User: The target is a DUF1805 domain-containing protein from unclassified Candidatus Bathyarchaeota: MLEFCQQFLIILEVYGCNVFKNSLRKGYARGFFIINVTPLKIDDKVAVGLRVDLPDSPPLLLIIGQTGFVMCGFLNIEAAEKVNATAAMVSGVKTFDNVLEADVRAVTSKAQMKGKDAVKLLL

The starting minibinder is: SPEELFQEMVEYLRELGELEESDGPPKEDPDVIFIEINIDYDPDDDTSERAARDFIKSFIQFTLKEDPDAKIKFRLRLIDKNGKVIAASN

Structure prediction before any mutation:
């Protein structure tokens, strides 16, 4: 679906293509670069959970909707604001369920809400 | 169904020539990029299958386009809710 592809491109712009490529190279030296894809149903709508295992850092967690995403991990806030990304962030969580139950902060508006409420707005 | 999604993605990668067919652990080969895609399986939830399919195809297409000179091989696994591998492309 084109919307999820567009959100992935925005995530790479915010996260930085060079950081992503360097993480791929680190994965190559140690075997397979591993991504985990989890379809998430929230009420009657669908989001995509993405967990990327990185060799020398905590995993990247994303919940991707059709219009934006919620991210746990390194986020270049300045880049996200420059491209006016519809995004929210959280830190210190390790599972998709933790993201949904945590307080997250919208990048542009600075609004705080539960992750599940943020994801519902993005679907 | 999740099994149909898995087989569809395996055939997609095979037709592209980008499926890693070898058994066993990843090989050290500095000229090849190895990517493993793990798909969480939920037998009771067919509605998210289309979104996962579309995302996985987009991820594969983006990865191949971003580094067109790289040799990239993919491996797929289907993971149950307990973390157990219940299907593997190899």
């Amino acid at each position: 679906m084109l919307e999820f592809c567009q959100q992935f491109l925005i995530i790479l712009e915010v996260y930085g293509c060079n950081v992503f490529k360097n993480s791929l190279r680190k994965g190559y030296a140690r075997g397979f670069f591993i991504i985990n894809v989890t379809p998430l149903k929230i009420d009657d709508k669908v989001a995509v959970g993405l967990r990327v295992d990185l060799p020398d850092s905590p995993p990247l967690l994303l919940i991707i909707g059709q219009t934006g995403f919620v991210m746990c991990g390194f986020l270049n806030i300045e880049a996200a604001e420059k491209v006016n990304a519809t995004a929210a962030m959280v830190s210190g969580v390790k599972t998709f369920d933790n993201v949904l139950e945590a307080d997250v902060r919208a990048v542009t508006s600075k609004a705080q809400m539960k992750g599940k409420d943020a994801v519902k707005l993005l679907l | 169904s999740p099994e149909e999604l898995f087989q569809e993605m395996v055939e997609y990668l095979r037709e592209l020539g980008e499926l890693e067919e070898s058994d066993g652990p990843p090989k050290e080969d500095p000229d090849v990029i190895f990517i493993e895609i793990n798909i969480d399986y939920d037998p009771d939830d067919d509605t998210s299958e289309r979104a996962a399919r579309d995302f996985i195809k987009s991820f594969i297409q983006f990865t191949l386009k971003e580094d067109p000179d790289a040799k990239i091989k993919f491996r797929l696994r289907l993971i149950d809710k307990n973390g157990k591998v219940i299907a593997a492309s190899n």

Where do they meet?

Advisor: The binder's first strand pairs with the target's Phe33 to Val37 through backbone hydrogen bonds. Its second helix covers a hydrophobic target surface including Phe8, Leu12, Val48 and Leu50. All structures and binding effects here are computed, not measured.

User: With Val32 to Arg, Phe55 to Trp and Ile56 to Phe, is the binder predicted to bind more tightly?

Advisor: No, about as tightly. Trp55 covers much the same hydrophobic patch as Phe, exchanging target Ile64 for Ile35, so there seems to be room for a larger ring. Phe56 loses target Val37, and position 32 makes no lasting contact. The starting design remains the current lead.

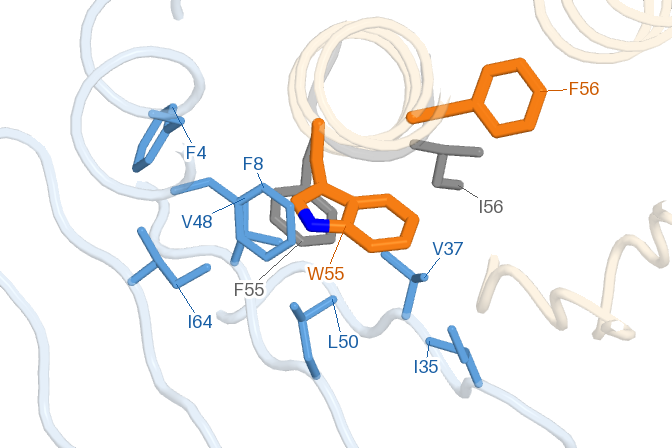
Phe55 to Trp and Ile56 to Phe near target Phe8, Val37 and Val48, with old side chains gray, new ones orange and target residues blue. Each close-up shows one of several predicted models, with close polar atoms joined by dashes; only those that persist from model to model count as bonds in the text.

User: Does Glu28 to Asp, Asn38 to Tyr and Ile39 to Leu leave less predicted affinity?

Advisor: No, about the same, so the current lead stays. Tyr38 trades a hydrogen bond to target Asn36 for contact with Ile34, keeping the backbone pairing. Leu39 settles against target Val37, while Asp28 stays clear of the interface.

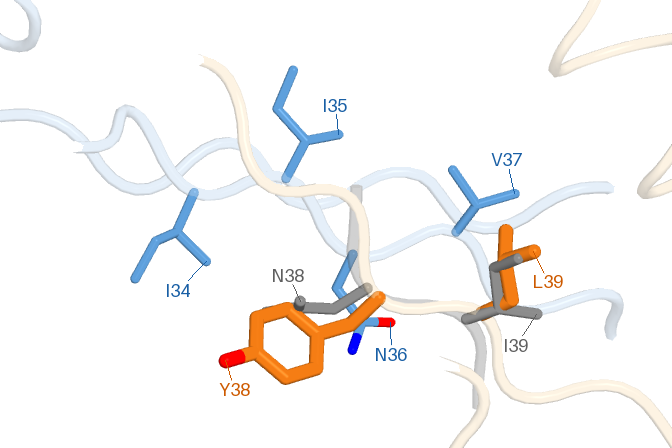
Asn38 to Tyr and Ile39 to Leu beside target Ile34, Asn36 and Val37.

User: Do Asn38 to Asp, Asp45 to Asn and Ala51 to Pro enhance modelled binding?

Advisor: No, it is essentially unaltered, and nothing carries forward. Asp38 also drops the hydrogen bond to target Asn36, suggesting that bond is dispensable. Asn45 loosens from target Lys41, and Pro51 exchanges target Phe4 for Met1.

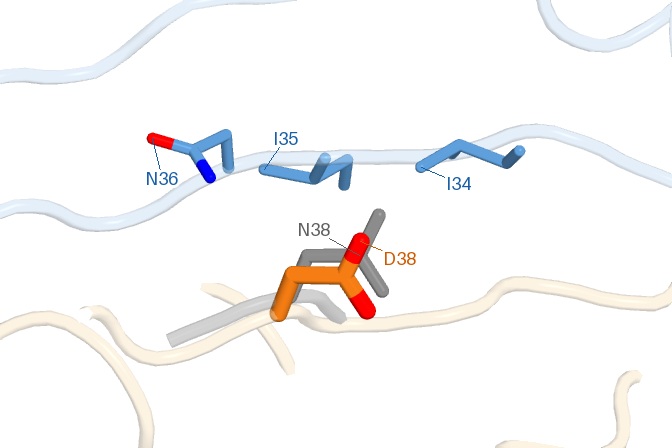
Asn38 to Asp beside target Ile34, Ile35 and Asn36.

User: Is a variant with Leu5 to Glu, Ile33 to Pro and Ile56 to Val expected to bind more tightly?

Advisor: No, about equally, leaving the current lead in place. Position 5 is outside the interface, Pro33 only grazes target Gly31, and the smaller Val56 still reaches target Val37.

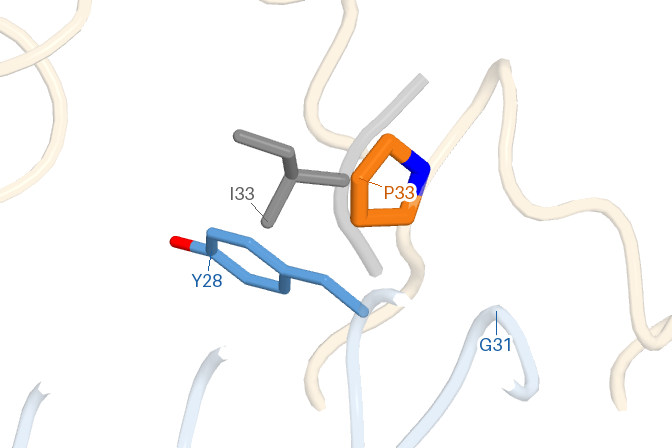
Ile33 to Pro near target Tyr28 and Gly31.

User: Do Asn38 to Asp, Phe55 to Asn and Glu66 to Asp lower predicted affinity?

Advisor: Yes, so the variant is dropped. Phe55 spans target Phe8, Val37, Val48, Leu50 and Ile64, whereas small, polar Asn keeps only Val48. That probably outweighs Asp66's new salt bridge to target Lys21, especially as Asp38 is tolerated in an earlier variant.

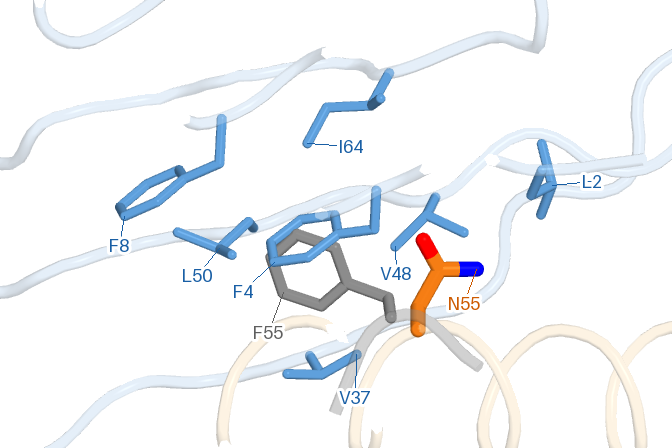
Phe55 to Asn among target Phe8, Val37, Val48, Leu50 and Ile64.

User: Do Pro30 to Ser, Ser48 to Val and Phe62 to Met enhance predicted binding?

Advisor: Yes, greatly, and this becomes the current lead. The binder shifts, with Val48 now against target Val37, Thr38 and Pro39, a largely nonpolar surface that plausibly suits Val better than Ser. Flexible Met62 lies against target Glu13, leaving Phe's site by Phe8, Leu9 and Leu12. Ser30 only skims target Arg30. The credit cannot be divided among them.

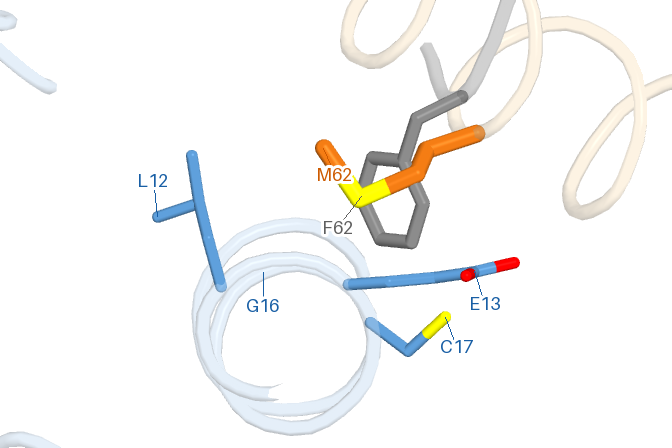
Phe62 to Met near target Leu12 and Glu13, with the old binder laid onto the new pose.

User: Do Glu36 to Gln, Thr47 to Asp and Ser58 to Ala tighten computed binding?

Advisor: No, they loosen it, and the current lead stands. Gln36 keeps its backbone bonds but loses target Ile34, Asp47 stays marginal, and Ala58 meets target Cys5. The binder moves, separating its Ile33 and Ile35 from target Phe33 and Ile35, which may explain the loss.

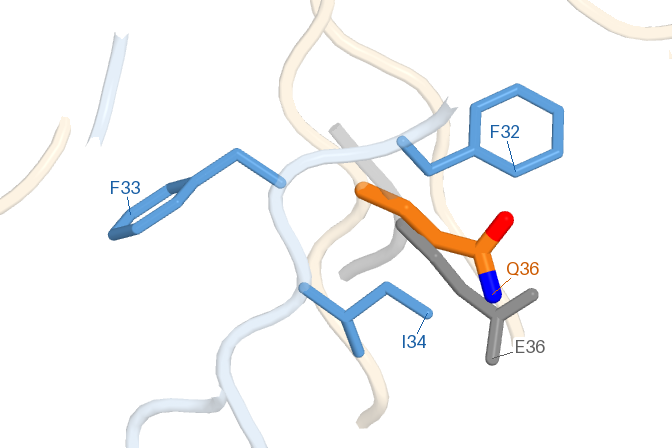
Glu36 to Gln beside target Phe32, Phe33 and Ile34.

User: With Ser30 to Pro, Met62 to Phe and Ala88 to Leu, is less affinity expected?

Advisor: Yes, far less, so these are discarded. Phe62 returns to target Leu9 and Leu12, the pose changes, and binder Val48 loses target Val37. Pro30 and Leu88 make little or no contact. Undoing the changes at 30 and 62 suggests Val48 alone is insufficient, though Leu88 clouds the comparison.

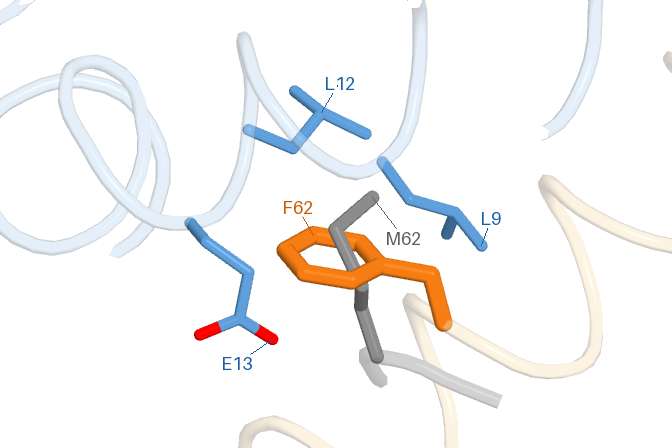
Met62 to Phe near target Leu9, Leu12 and Glu13, with the old binder laid onto the new pose.

User: Do Phe34 to Met, Ile35 to Val and Ser58 to Ala enhance modelled binding?

Advisor: Yes, and this variant becomes the current lead. Met34 preserves the backbone pairing and contact with target Phe32, while Val35 reaches target Phe33 as well as Ile35. Ala58 nestles against target Phe8 and Leu9, where Ser hardly engages. The binder resettles, its Asp42 forming a salt bridge with target Lys41. Closer nonpolar packing may help, but Ala58 also appears in a losing variant, so it is no guarantee.

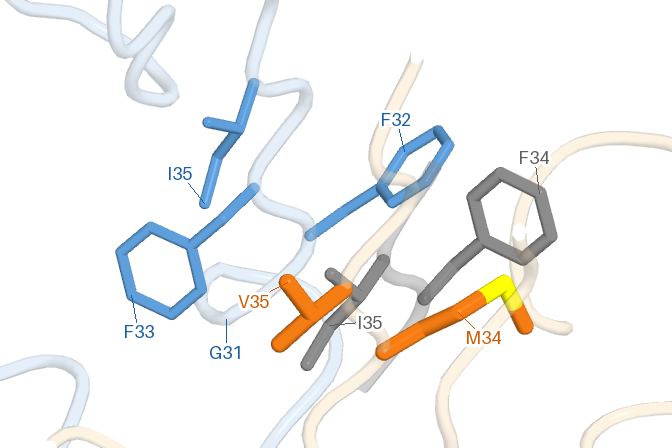
Phe34 to Met and Ile35 to Val beside target Gly31, Phe32, Phe33 and Ile35.

User: Are Asn38 to His, Asp54 to Gly and Met62 to Gln predicted to give tighter binding?

Advisor: No, much weaker, so the current lead stays. Asp54 hydrogen-bonds to the backbone of target Glu3, Phe4 and Cys5, as a carboxylate often does when capping a helix. Gly forfeits this and may destabilize the binder's own helix. Gln62 trades target Glu13 for Gly16 and Phe20 as the pose moves. His38 preserves the strand pairing, making it a less likely cause.

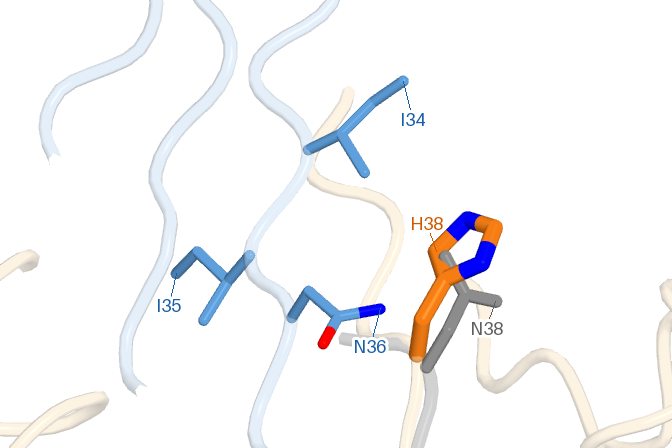
Asn38 to His beside target Ile34, Ile35 and Asn36.

User: Do Asp31 to Leu, Asp54 to Trp and Gln61 to Trp leave less computed affinity?

Advisor: Yes, and they are set aside. Trp54 touches target Cys5 and Phe8 but makes none of Asp's hydrogen bonds, suggesting bulk cannot replace the cap. Trp61 moves from target Leu9 to Leu12, and Leu31 merely brushes target Tyr28.

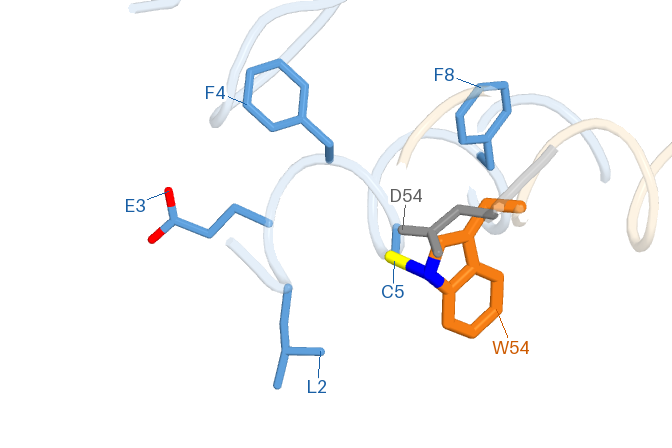
Asp54 to Trp near target Leu2, Glu3, Phe4, Cys5 and Phe8.

User: Do Ile37 to Phe, Ile39 to Thr and Asp42 to Ala enhance predicted binding?

Advisor: No, they reduce it sharply, and the current lead holds. Phe37 presses on target Val37, Thr39 loses a faint contact there, and Ala42 cannot form the salt bridge to target Lys41. Binder Met34 leaves target Gly31 and pairs with Ile35, so the strand seems to slip out of register.

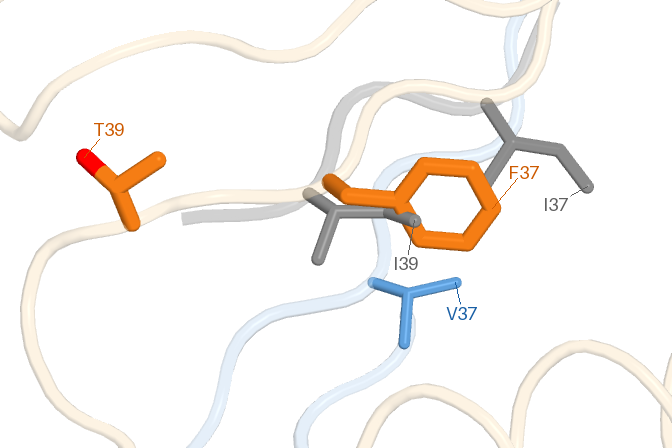
Ile37 to Phe and Ile39 to Thr near target Val37, with the old binder laid onto the new pose.

User: Would Ser30 to Gly, Asp31 to Asn and Asp40 to Glu be expected to bind more tightly?

Advisor: No, about as tightly, so none is kept. Both loop positions stay peripheral. Glu40 gives up the hydrogen bond to target Thr38, adds contact with Pro39 and keeps the backbone bond to Val37. Binder Arg50's salt bridge to target Glu3 also disappears, apparently at little cost.

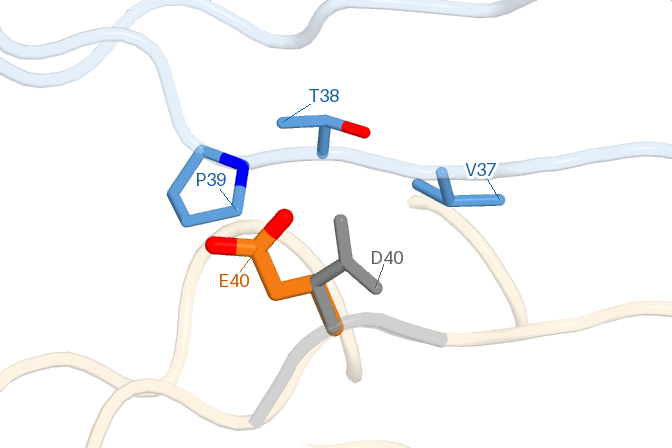
Asp40 to Glu beside target Val37, Thr38 and Pro39.

User: Do Ile33 to Leu, Val48 to Glu and Met62 to Arg cost predicted affinity?

Advisor: Yes, a great deal, and the current lead remains. Leu33 loses Ile's hold on target Leu24 and Phe33. Glu48 withdraws from Val's patch around target Val37, and Arg62 lies against target Phe8, Leu9 and Leu12 in a shifted pose. Charges on these hydrophobic surfaces are probably unfavorable, though any of the substitutions could contribute.

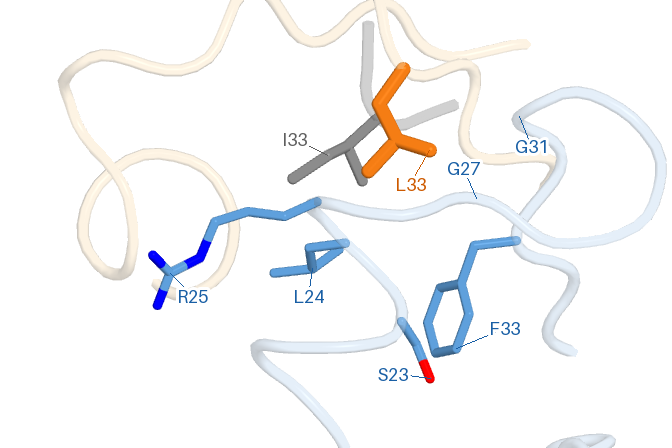
Ile33 to Leu near target Leu24, Gly27, Gly31 and Phe33.

User: Do Glu28 to Met, Phe59 to Trp and Gln61 to Phe enhance computed binding?

Advisor: No, it is about unchanged, as is the current lead. Trp59 keeps target Phe20 and Phe33, loses Leu24, and adds Leu12, Val52 and Leu54. Phe61 stays on target Leu9, and Met28 remains peripheral. The contacts do not explain why wider coverage brings no gain.

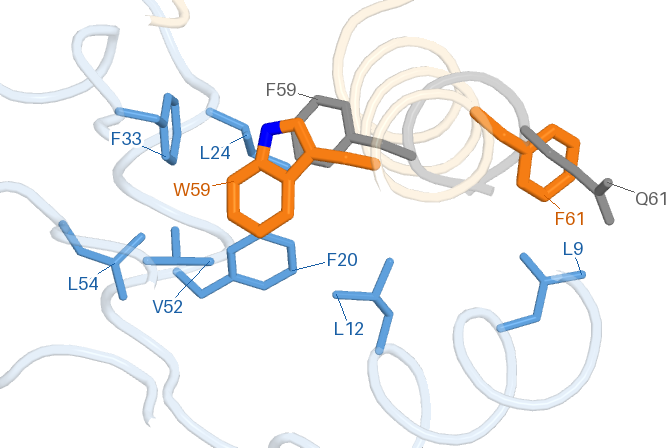
Phe59 to Trp and Gln61 to Phe near target Leu9, Leu12, Phe20 and Phe33.

User: With Arg50 to Gln, Ala58 to Lys and Lys65 to Arg, is modelled binding tighter?

Advisor: No, weaker, so the variant is dropped. Gln50 loses the salt bridge to target Glu3, while Arg65 gains one to target Glu13. Lys58 gives up Ala's fit against target Phe8 and Leu9. Since the Glu3 bridge seems expendable, this long, charged side chain is the likelier problem.

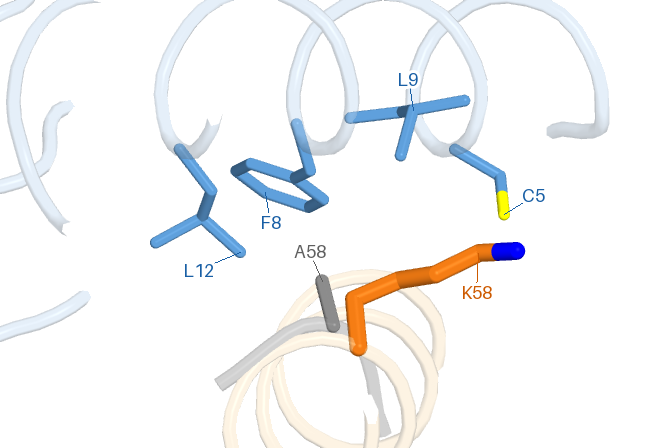
Ala58 to Lys near target Cys5, Phe8, Leu9 and Leu12.

User: Do Lys27 to Tyr, Glu36 to Asp and Phe55 to Leu leave less predicted affinity?

Advisor: Yes, much less, and the current lead stays. Asp36 pairs with target Ile35 and Val37 instead of Phe33 and Ile35, another apparent register slip. Leu55 keeps target Phe8 but exchanges Ile35 and Leu50 for Phe4 and Val48. Tyr27 stays off the target. Asp's poor strand preference or the missing ring could be responsible.

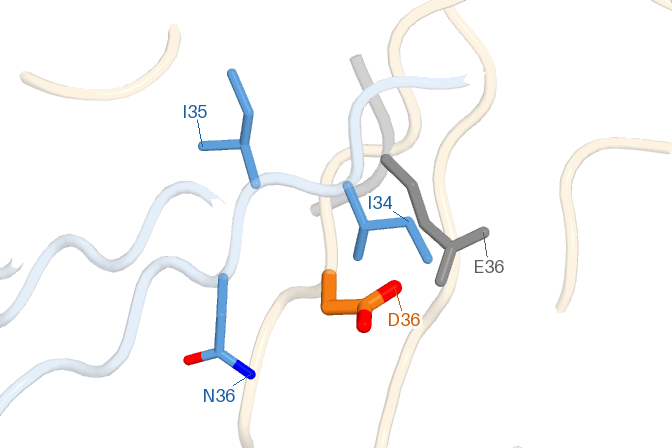
Glu36 to Asp beside target Ile34, Ile35 and Asn36, with the old binder laid onto the new pose.

User: Do Glu28 to Val, Asn38 to Gln and Ile39 to Tyr enhance expected binding?

Advisor: No, they reduce it, and none is kept. Gln38 holds its backbone bonds and adds target Ile34, while Val28 and Tyr39 stay marginal. Binder Met34 loses its backbone bond to target Gly31, but the contacts offer no clear cause.

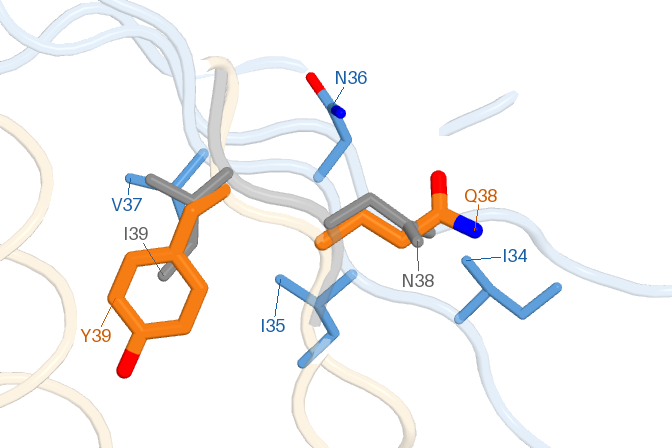
Asn38 to Gln and Ile39 to Tyr beside target Ile34, Asn36 and Val37.

User: Which design is best overall?

Advisor: The one combining Pro30 to Ser, Phe34 to Met, Ile35 to Val, Ser48 to Val, Ser58 to Ala and Phe62 to Met. It is predicted to bind far better than the start, with a confidently modelled interface: SPEELFQEMVEYLRELGELEESDGPPKEDSDVIMVEINIDYDPDDDTVERAARDFIKAFIQMTLKEDPDAKIKFRLRLIDKNGKVIAASN

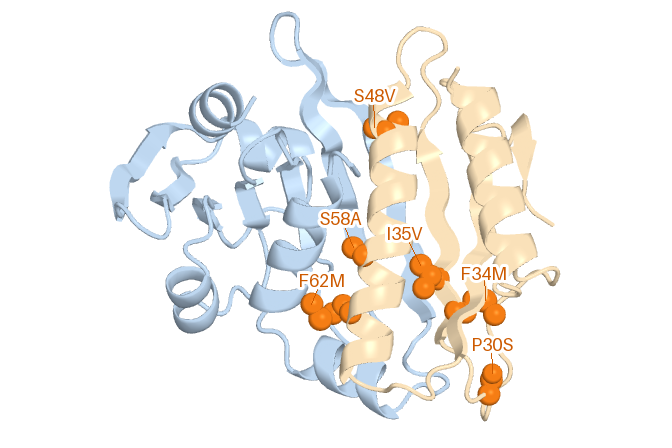
The final complex, target pale blue and binder pale orange, with side chains that differ from the start as orange spheres.

User: What does this target want from a binder?

Advisor: The predictions favor a strand whose positions 34, 36, 38 and 40 pair in register with the target backbone from Gly31 to Val37, with nonpolar Ile33 and Val35 against target Phe33. Nearby, binder Asp42 meets target Lys41.

On the binder's helix, they favor Val48 by target Val37 and Pro39, an aromatic ring at 55 by target Phe8 and Leu50, and another at 59 by target Phe20 and Phe33. They also favor Asp54 capping the target's first helix, small Ala58 against target Phe8 and Leu9, and Met62 by target Leu12 and Glu13.

They argue against charges at 48, 58 or 62, a smaller side chain at 55, losing Asp54, and strand changes that disturb the register. Because the substitutions come in groups, each of these preferences is an inference.